User: How can an antibody grip a protein surface where acidic and basic side chains mingle with only a few nonpolar ones? The target is an alphaproteobacterial 2-iminobutanoate/2-iminopropanoate deaminase, and the binder is an antibody Fv.

Target: MLIRRNPETVAAPPNGRYSHSVETPENSRWLHIAGQVGIKPDGTIPNTIEEQDDQVWKNTMLVLENAGFGPDDIVKMTIYSTDPNCIDSHMENRKKYLNEGKMPATTWLNISSLATPALLIEMEAVAAKKV

Starting binder: VH: QVQLQQSDAELVKPGASVKISCKASGYTFTEYAMHWAKQKPEQGLEWIGYIFPDNGYTKYNEKFKGKATLTADKSSSTAYMQLNSLTSEDSAVYFCKRVPPDHWGQGTTLTVSS VL: DIQMTQSPASLSVSVGETVTITCRASENIDDDLAWYQQKQGKSPQLLVYAASKLADGVPSRFSGSGSGTQYSLKINSLQSEDFGSYYCQHNEELPLTFGGGTRLEIK

Co-folded model of the target and the binder:
């Protein structure tokens, strides 16, 4: 079972939207998830960051499921965005995919571009569960 | 103007193979996925798969693996679908489609008749 | 695979009537749904994408709605050029399945 901590000596994550740390149990198996981008099943990239964000989550969940992991097993996420104004919408959208009280450690970065200009958001993750 | 020109109707015997072409113009061929769909008379549409012409990456509906092979020729801006081991169940109109936005070819009628 | 159940299979209506066609998915498709119109002897044409967004050039008498597993295409004040077949298709996962279609005929 993952141990999530928000020490009182550090300012609390706004609205509990992430954990300051996530500790894994001994004898864990690990899944390193490559950055997922907002490419839909038909091979297209939606025009809005909101649509791409939702697709990034769907793709991440499919990668987890394929390996026998679930959303509660996510330890750390790093999100790369070309739109500095979308962090609140992303943090709200993650509640659709993650369980309350089980938020991963999270880093948000505003960057100038991703692999191509059409891509607006990318998310990489690390998951772990007890063997 | 985006245009997808498909090859002419085909009449073939069971057991044969056919290669349907879809020639693209009015856009950069390598930047868009090319989809293929099947429509039997009086029936609905079935998605066959797509190819991304830049690198030849394909995805197939499992129903059509082994039946259909998708290829693309960047130099002629033409996508191809080869159908193998034809039976009467393969008689249909076949469409190519660029996405996004959707632009459809005019369709190619395939008739498999003994 | 996600199954798309489209109803009705056919419908006889008069010009000027309002028509609603429904599409039910076997699992949540999260608004990843398109509607196509196919006139007799023609290629399909996109009407609606993302469940509710009209494609460019589509008349405002067409509208899409729904969420989750239940979606609808509505045609207000049917015109003579609207006769033909209508299909939904999801884009939630591969394979990209179509509904069985709705044939819209003049009464």
């Amino acid at each position: 079972m993952l141990i999530r901590r928000n020490p009182e000596t550090v300012a609390a994550p706004p609205n509990g939207r992430y954990s300051h740390s996530v500790e894994t149990p001994e004898n864990s198996r690990w899944l390193h998830i490559a950055g997922q981008v907002g490419i839909k099943p038909d091979g297209t990239i939606p025009n809005t960051i909101e649509e791409q964000d939702d697709q990034v989550w769907k793709n991440t969940m499919l990668v987890l499921e394929n390996a026998g992991f679930g959303p509660d097993d996510i330890v750390k996420m790093t999100i790369y965005s070309t739109d500095p104004n979308c962090i609140d919408s992303h943090m709200e959208n993650r509640k659709k995919y993650l369980n309350e009280g089980k938020m991963p450690a999270t880093t948000w970065l505003n960057i100038s571009s991703l692999a191509t200009p059409a891509l607006l958001i990318e998310m990489e993750a690390v998951a772990a569960k007890k063997v | 103007q985006v245009q997808l020109q498909q090859s002419d109707a085909e009449l073939v015997k069971p057991g044969a193979s056919v290669k349907i072409s879809c020639k693209a113009s009015g856009y950069t061929f390598t930047e868009y996925a090319m989809h293929w769909a099947k429509q039997k008379p009086e029936q609905g549409l079935e998605w066959i798969g797509y190819i991304f012409p830049d690198n030849g990456y394909t995805k197939y509906n499992e129903k059509f693996k082994g039946k259909a092979t998708l290829t693309a020729d960047k130099s002629s801006s033409t996508a191809y679908m080869q159908l193998n081991s034809l039976t009467s169940e393969d008689s249909a109109v076949y469409f190519c489609k660029r996405v996004p936005p959707d632009h459809w070819g005019q369709g190619t009628t395939l008739t498999v008749s003994s | 695979d996600i199954q798309m159940t489209q109803s009705p299979a056919s419908l006889s209506v008069s010009v000027g009537e309002t028509v609603t066609i429904t599409c039910r998915a076997s699992e949540n498709i999260d608004d990843d749904l398109a509607w196509y119109q196919q006139k007799q002897g023609k290629s399909p044409q996109l009407l609606v994408y993302a469940a509710s967004k009209l494609a460019d050039g589509v008349p405002s008498r067409f509208s899409g709605s729904g969420s989750g597993t239940q979606y609808s295409l509505k045609i207000n004040s049917l015109q003579s050029e609207d006769f033909g077949s209508y299909y939904c298709q999801h884009n939630e996962e591969l394979p990209l399945t179509f509904g069985g279609g709705t044939r819209l005929e003049i009464k």

Advisor: It has to match the charges and satisfy whichever polar groups it buries. In the starting design, both chains meet the target loop from K40 to T44, and the light chain also reaches the helical residues E51 and K58. Numbering is sequential along each chain. All structures here are models, and every effect on binding is computed rather than measured. Each step is compared with the template, the best design up to that point.

User: The first step combines light L94→Y and L96→V. What happens?

Advisor: Both leucines rest against target P41, and light L96 also meets target D42. The variant ranks far worse and has no reliable binding position, so the template stays. One side chain grows while the other shrinks, and either could spoil the fit around the loop.

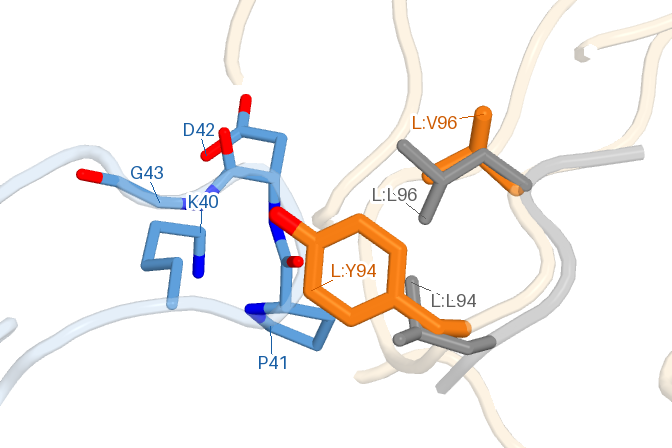
Light L94→Y and L96→V, overlaid on the template's pose near target K40 to G43, with old side chains gray, new ones orange and target residues blue. In every panel, a dashed line is a polar contact in that particular model; only those that persist from model to model count as bonds in the text.

User: What about light I29→L with L96→Y?

Advisor: Light I29 only grazes target K58, while light L96 lies against target P41 and D42. Predicted binding is far weaker, and the pair is dropped. The complex is too uncertain to read. Tyrosine may crowd the loop, though its effect cannot be separated from the other replacement.

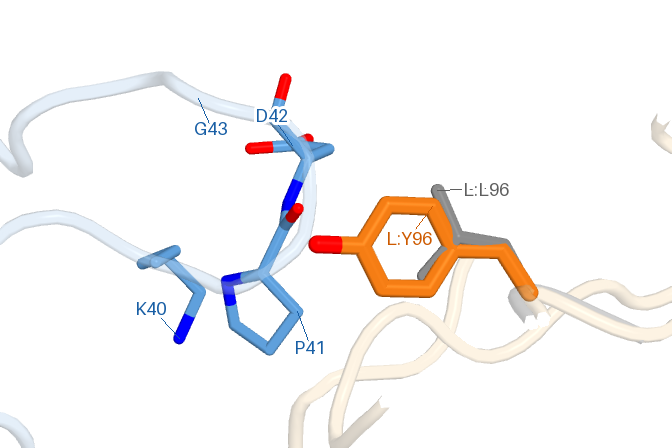
Light L96→Y, overlaid on the template's pose beside target K40 to G43.

User: And heavy F52→K by itself?

Advisor: This CDR-H2 phenylalanine has no consistent contact with the target. The variant is a far poorer predicted binder, with no dependable placement, and is set aside. Contacts do not explain this; perhaps the ring supports the antibody's own loops.

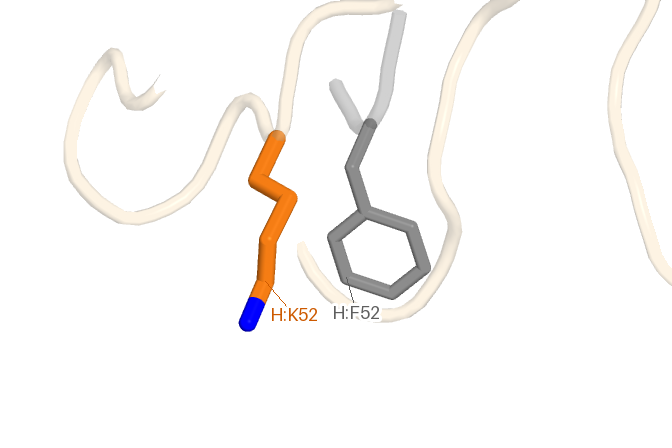
Heavy F52→K, with no target residue near enough to draw.

User: How do heavy A33→K, light I29→L and light N91→Q fare together?

Advisor: Heavy A33 brushes target D42, and light I29 brushes target K58. Light N91 sits against target K40 and D42, hydrogen bonding to both the side chain and backbone of D42. The combination ranks far worse, leaving the template unchanged. No clear binding arrangement emerges. Glutamine's extra carbon could misplace the amide, but the buried charge of a new lysine is another possible cause.

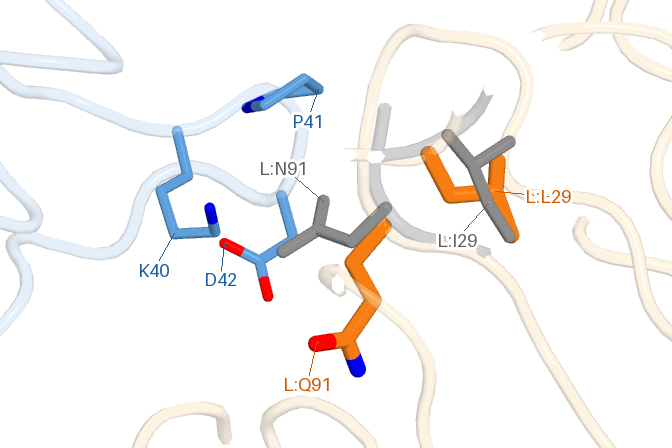
Light N91→Q and I29→L, overlaid on the template's pose with target K40, P41 and D42.

User: What does heavy A33→I do?

Advisor: The alanine's methyl group only just reaches target D42. With isoleucine, predicted binding is stronger, and this becomes the template. Heavy I33 settles against target G43. Glycine leaves its backbone exposed, so a larger nonpolar side chain probably fills space that alanine leaves open.

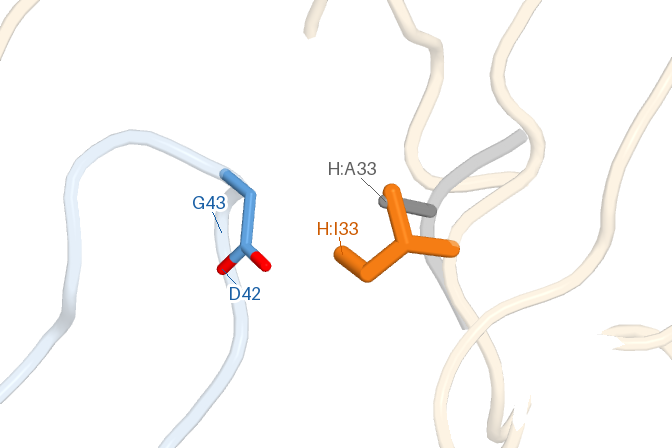
Heavy A33→I beside target D42 and G43.

User: Next come heavy P100→T, light D32→N and light L94→G.

Advisor: Heavy P100 touches target T44, light D32 forms salt bridges with target K40 and K58, and light L94 covers target P41. This design ranks far worse and is discarded. Its placement is uncertain. Losing a rigid ring, a negative charge and a nonpolar side chain at once offers several plausible causes, none isolated.

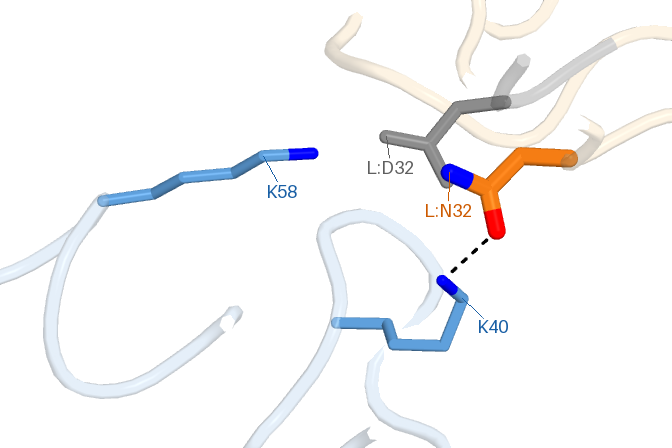
Light D32→N with target K40 and K58.

User: What comes of heavy F52→Y with V99→N?

Advisor: Heavy F52 makes no regular target contact, whereas heavy V99 leans on target T44. The result is a far poorer predicted binder, so the template holds. There is no trustworthy complex to inspect. Asparagine may bury a polar group without a partner, or the tyrosine may disturb its surroundings.

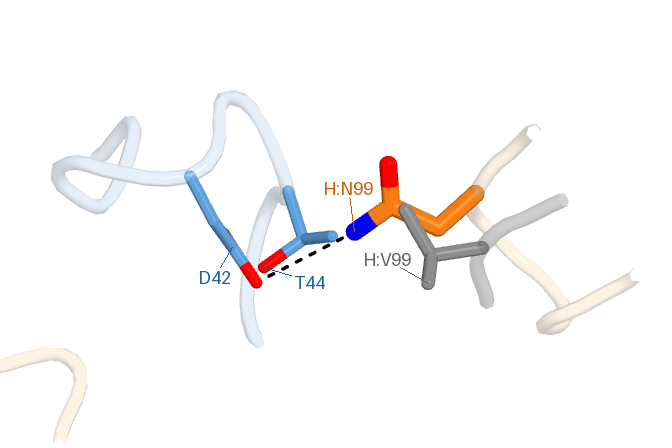
Heavy V99→N near target D42 and T44.

User: And light D32→E with E93→K?

Advisor: Light D32 pairs with target K40 and K58, and light E93 skims target P41. The variant ranks better, and both replacements enter the template. Light E32 keeps the salt bridges, while light K93 lies against target L62. Glutamate may reach the lysines more comfortably, and the hydrocarbon stem of the new lysine suits a leucine neighbor. The gain could come from either or both.

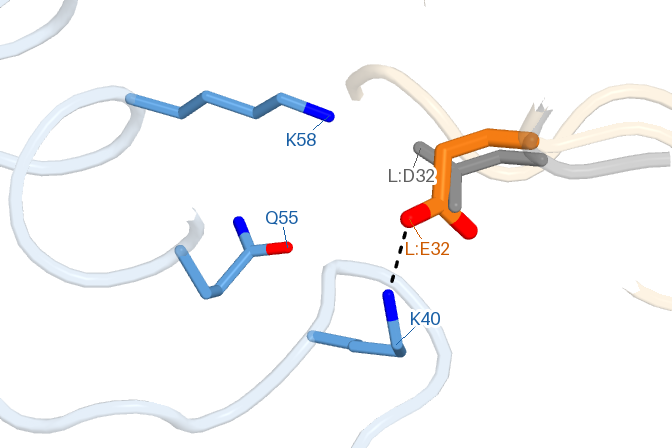
Light D32→E among target K40, Q55 and K58.

User: Suppose the light chain takes E32→Y, N91→E and L96→I.

Advisor: Light E32 bridges target K40 and K58, light N91 hydrogen bonds to target D42, and light L96 contacts target P41 and D42. Predicted binding is far weaker, and none is kept. The variant finds no convincing position on the target. Removing the lysines' acidic partner and putting an acid beside target D42 both look costly, though the isoleucine may contribute too.

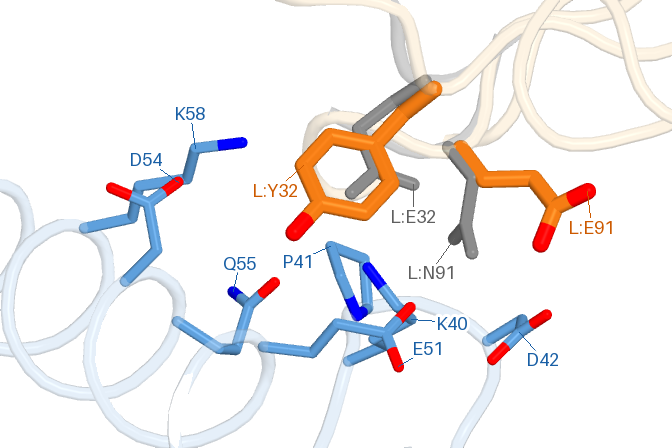
Light E32→Y and N91→E, overlaid on the template's pose with target K40, P41, D42, E51, D54, Q55 and K58.

User: What about light D30→N alone?

Advisor: The aspartate rests on target K58 and forms salt bridges with it and target K96, but also lies near the like charge of target D54. The replacement ranks worse and is not adopted. Light N30 still touches target K58 and gains a backbone hydrogen bond to it. However, the salt bridges at this position vanish, and light E92 loses its contact and salt bridge with target K58. Relief from repulsion probably does too little to offset those losses.

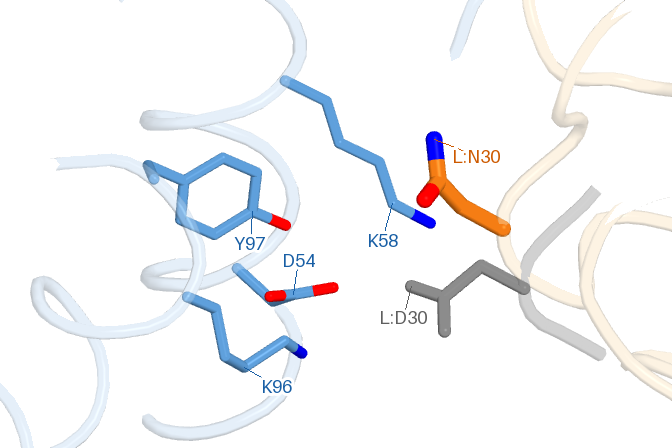
Light D30→N among target D54, K58, K96 and Y97.

User: How does light L96→R compare?

Advisor: The leucine nestles against target P41 and D42. Arginine gives a far poorer predicted binder with no settled placement, so leucine stays. Although target D42 offers an opposite charge, the space probably cannot accommodate such a long, strongly hydrated side chain.

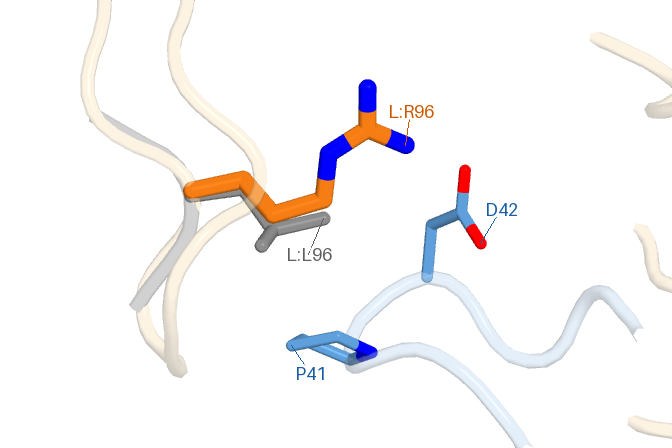
Light L96→R, overlaid on the template's pose beside target P41 and D42.

User: Now take heavy V99→I with light D30→L and E92→R.

Advisor: Heavy V99 contacts target T44. Light D30 and E92 both touch and form salt bridges with target K58, and D30 also pairs with target K96 while sitting near target D54. Predicted binding is stronger, and all three join the template.

Heavy I99 now spans target D42 and T44. Light L30 lies along target K58 with a backbone hydrogen bond, while light R92 hydrogen bonds to the backbone of K58 and rests on it and target L62. Elsewhere, heavy I33 reaches target T44 and light E32 presses against target K58, although light E27 comes near the like charge of target E65.

Closer packing and new hydrogen bonds seem to outweigh the lost salt bridges, as the asparagine's contacts at light position 30 did not. No single replacement can take the credit.

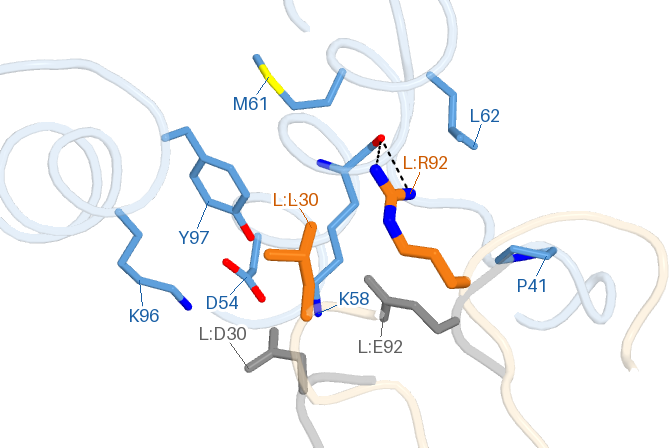
Light D30→L and E92→R with target P41, D54, K58, M61, L62, K96 and Y97.

User: What happens with heavy Y50→G, heavy P100→A and light L96→V?

Advisor: In this template, heavy Y50 covers target D42 and G43, heavy P100 meets target T44, and light L96 meets target D42. The variant ranks far worse and is left behind. Heavy A100 still touches target T44, but heavy G50 and light V96 have no lasting target contact, and heavy I33 loses T44. The smaller side chains probably hollow out the cradle around the loop.

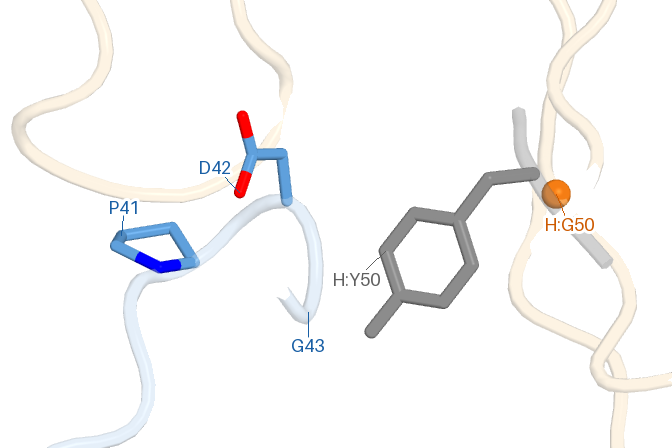
Heavy Y50→G beside target P41, D42 and G43.

User: And light E32→L with K93→R?

Advisor: Light E32 pairs with target K40 and K58. Light K93 touches target L62 and by now also forms a salt bridge with target E65. Predicted binding is far weaker, so the template stands. The modeled placement is unreliable. Arginine preserves a charge while leucine removes one, making the loss of the acid the likelier cause, though neither is tested alone.

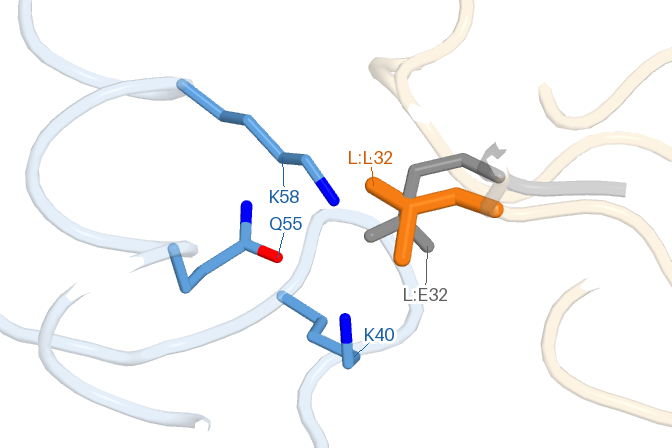
Light E32→L, overlaid on the template's pose among target K40, Q55 and K58.

User: Which design is best overall?

Advisor: The one carrying heavy A33→I and V99→I with light D30→L, D32→E, E92→R and E93→K. It ranks far better than the start, and its interface is predicted with confidence.

Final binder: VH: QVQLQQSDAELVKPGASVKISCKASGYTFTEYIMHWAKQKPEQGLEWIGYIFPDNGYTKYNEKFKGKATLTADKSSSTAYMQLNSLTSEDSAVYFCKRIPPDHWGQGTTLTVSS VL: DIQMTQSPASLSVSVGETVTITCRASENILDELAWYQQKQGKSPQLLVYAASKLADGVPSRFSGSGSGTQYSLKINSLQSEDFGSYYCQHNRKLPLTFGGGTRLEIK

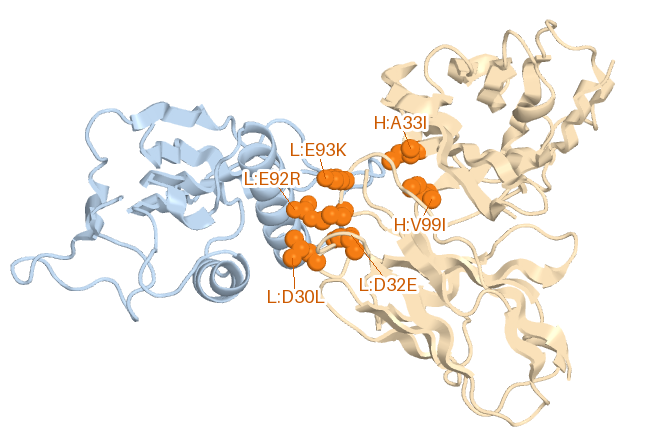
The whole final complex, with the target pale blue, the binder pale orange and side chains that differ from the start as orange spheres.

User: So what does this target want from a binder?

Advisor: The predictions favor a snug cradle around target P41 to T44. Heavy H35 and light N91 supply hydrogen bonds to target D42, while heavy I33, Y50, I99 and P100 and light L94 and L96 enclose the loop with nonpolar and aromatic surfaces.

They also favor an acid at light position 32, between target K40 and K58, and basic light K53 and K93 facing target E51 and E65. Around target K58 and L62, light L30 and R92 offer packing and backbone hydrogen bonds, so not every possible salt bridge seems necessary.

The clearest replacements to avoid are arginine at light 96, lysine at heavy 52 and, less severely, a lone asparagine replacement at light 30. Shrinking the cradle, altering light N91 or removing the charge at light 32 also looks unfavorable, although that evidence comes only from combined replacements.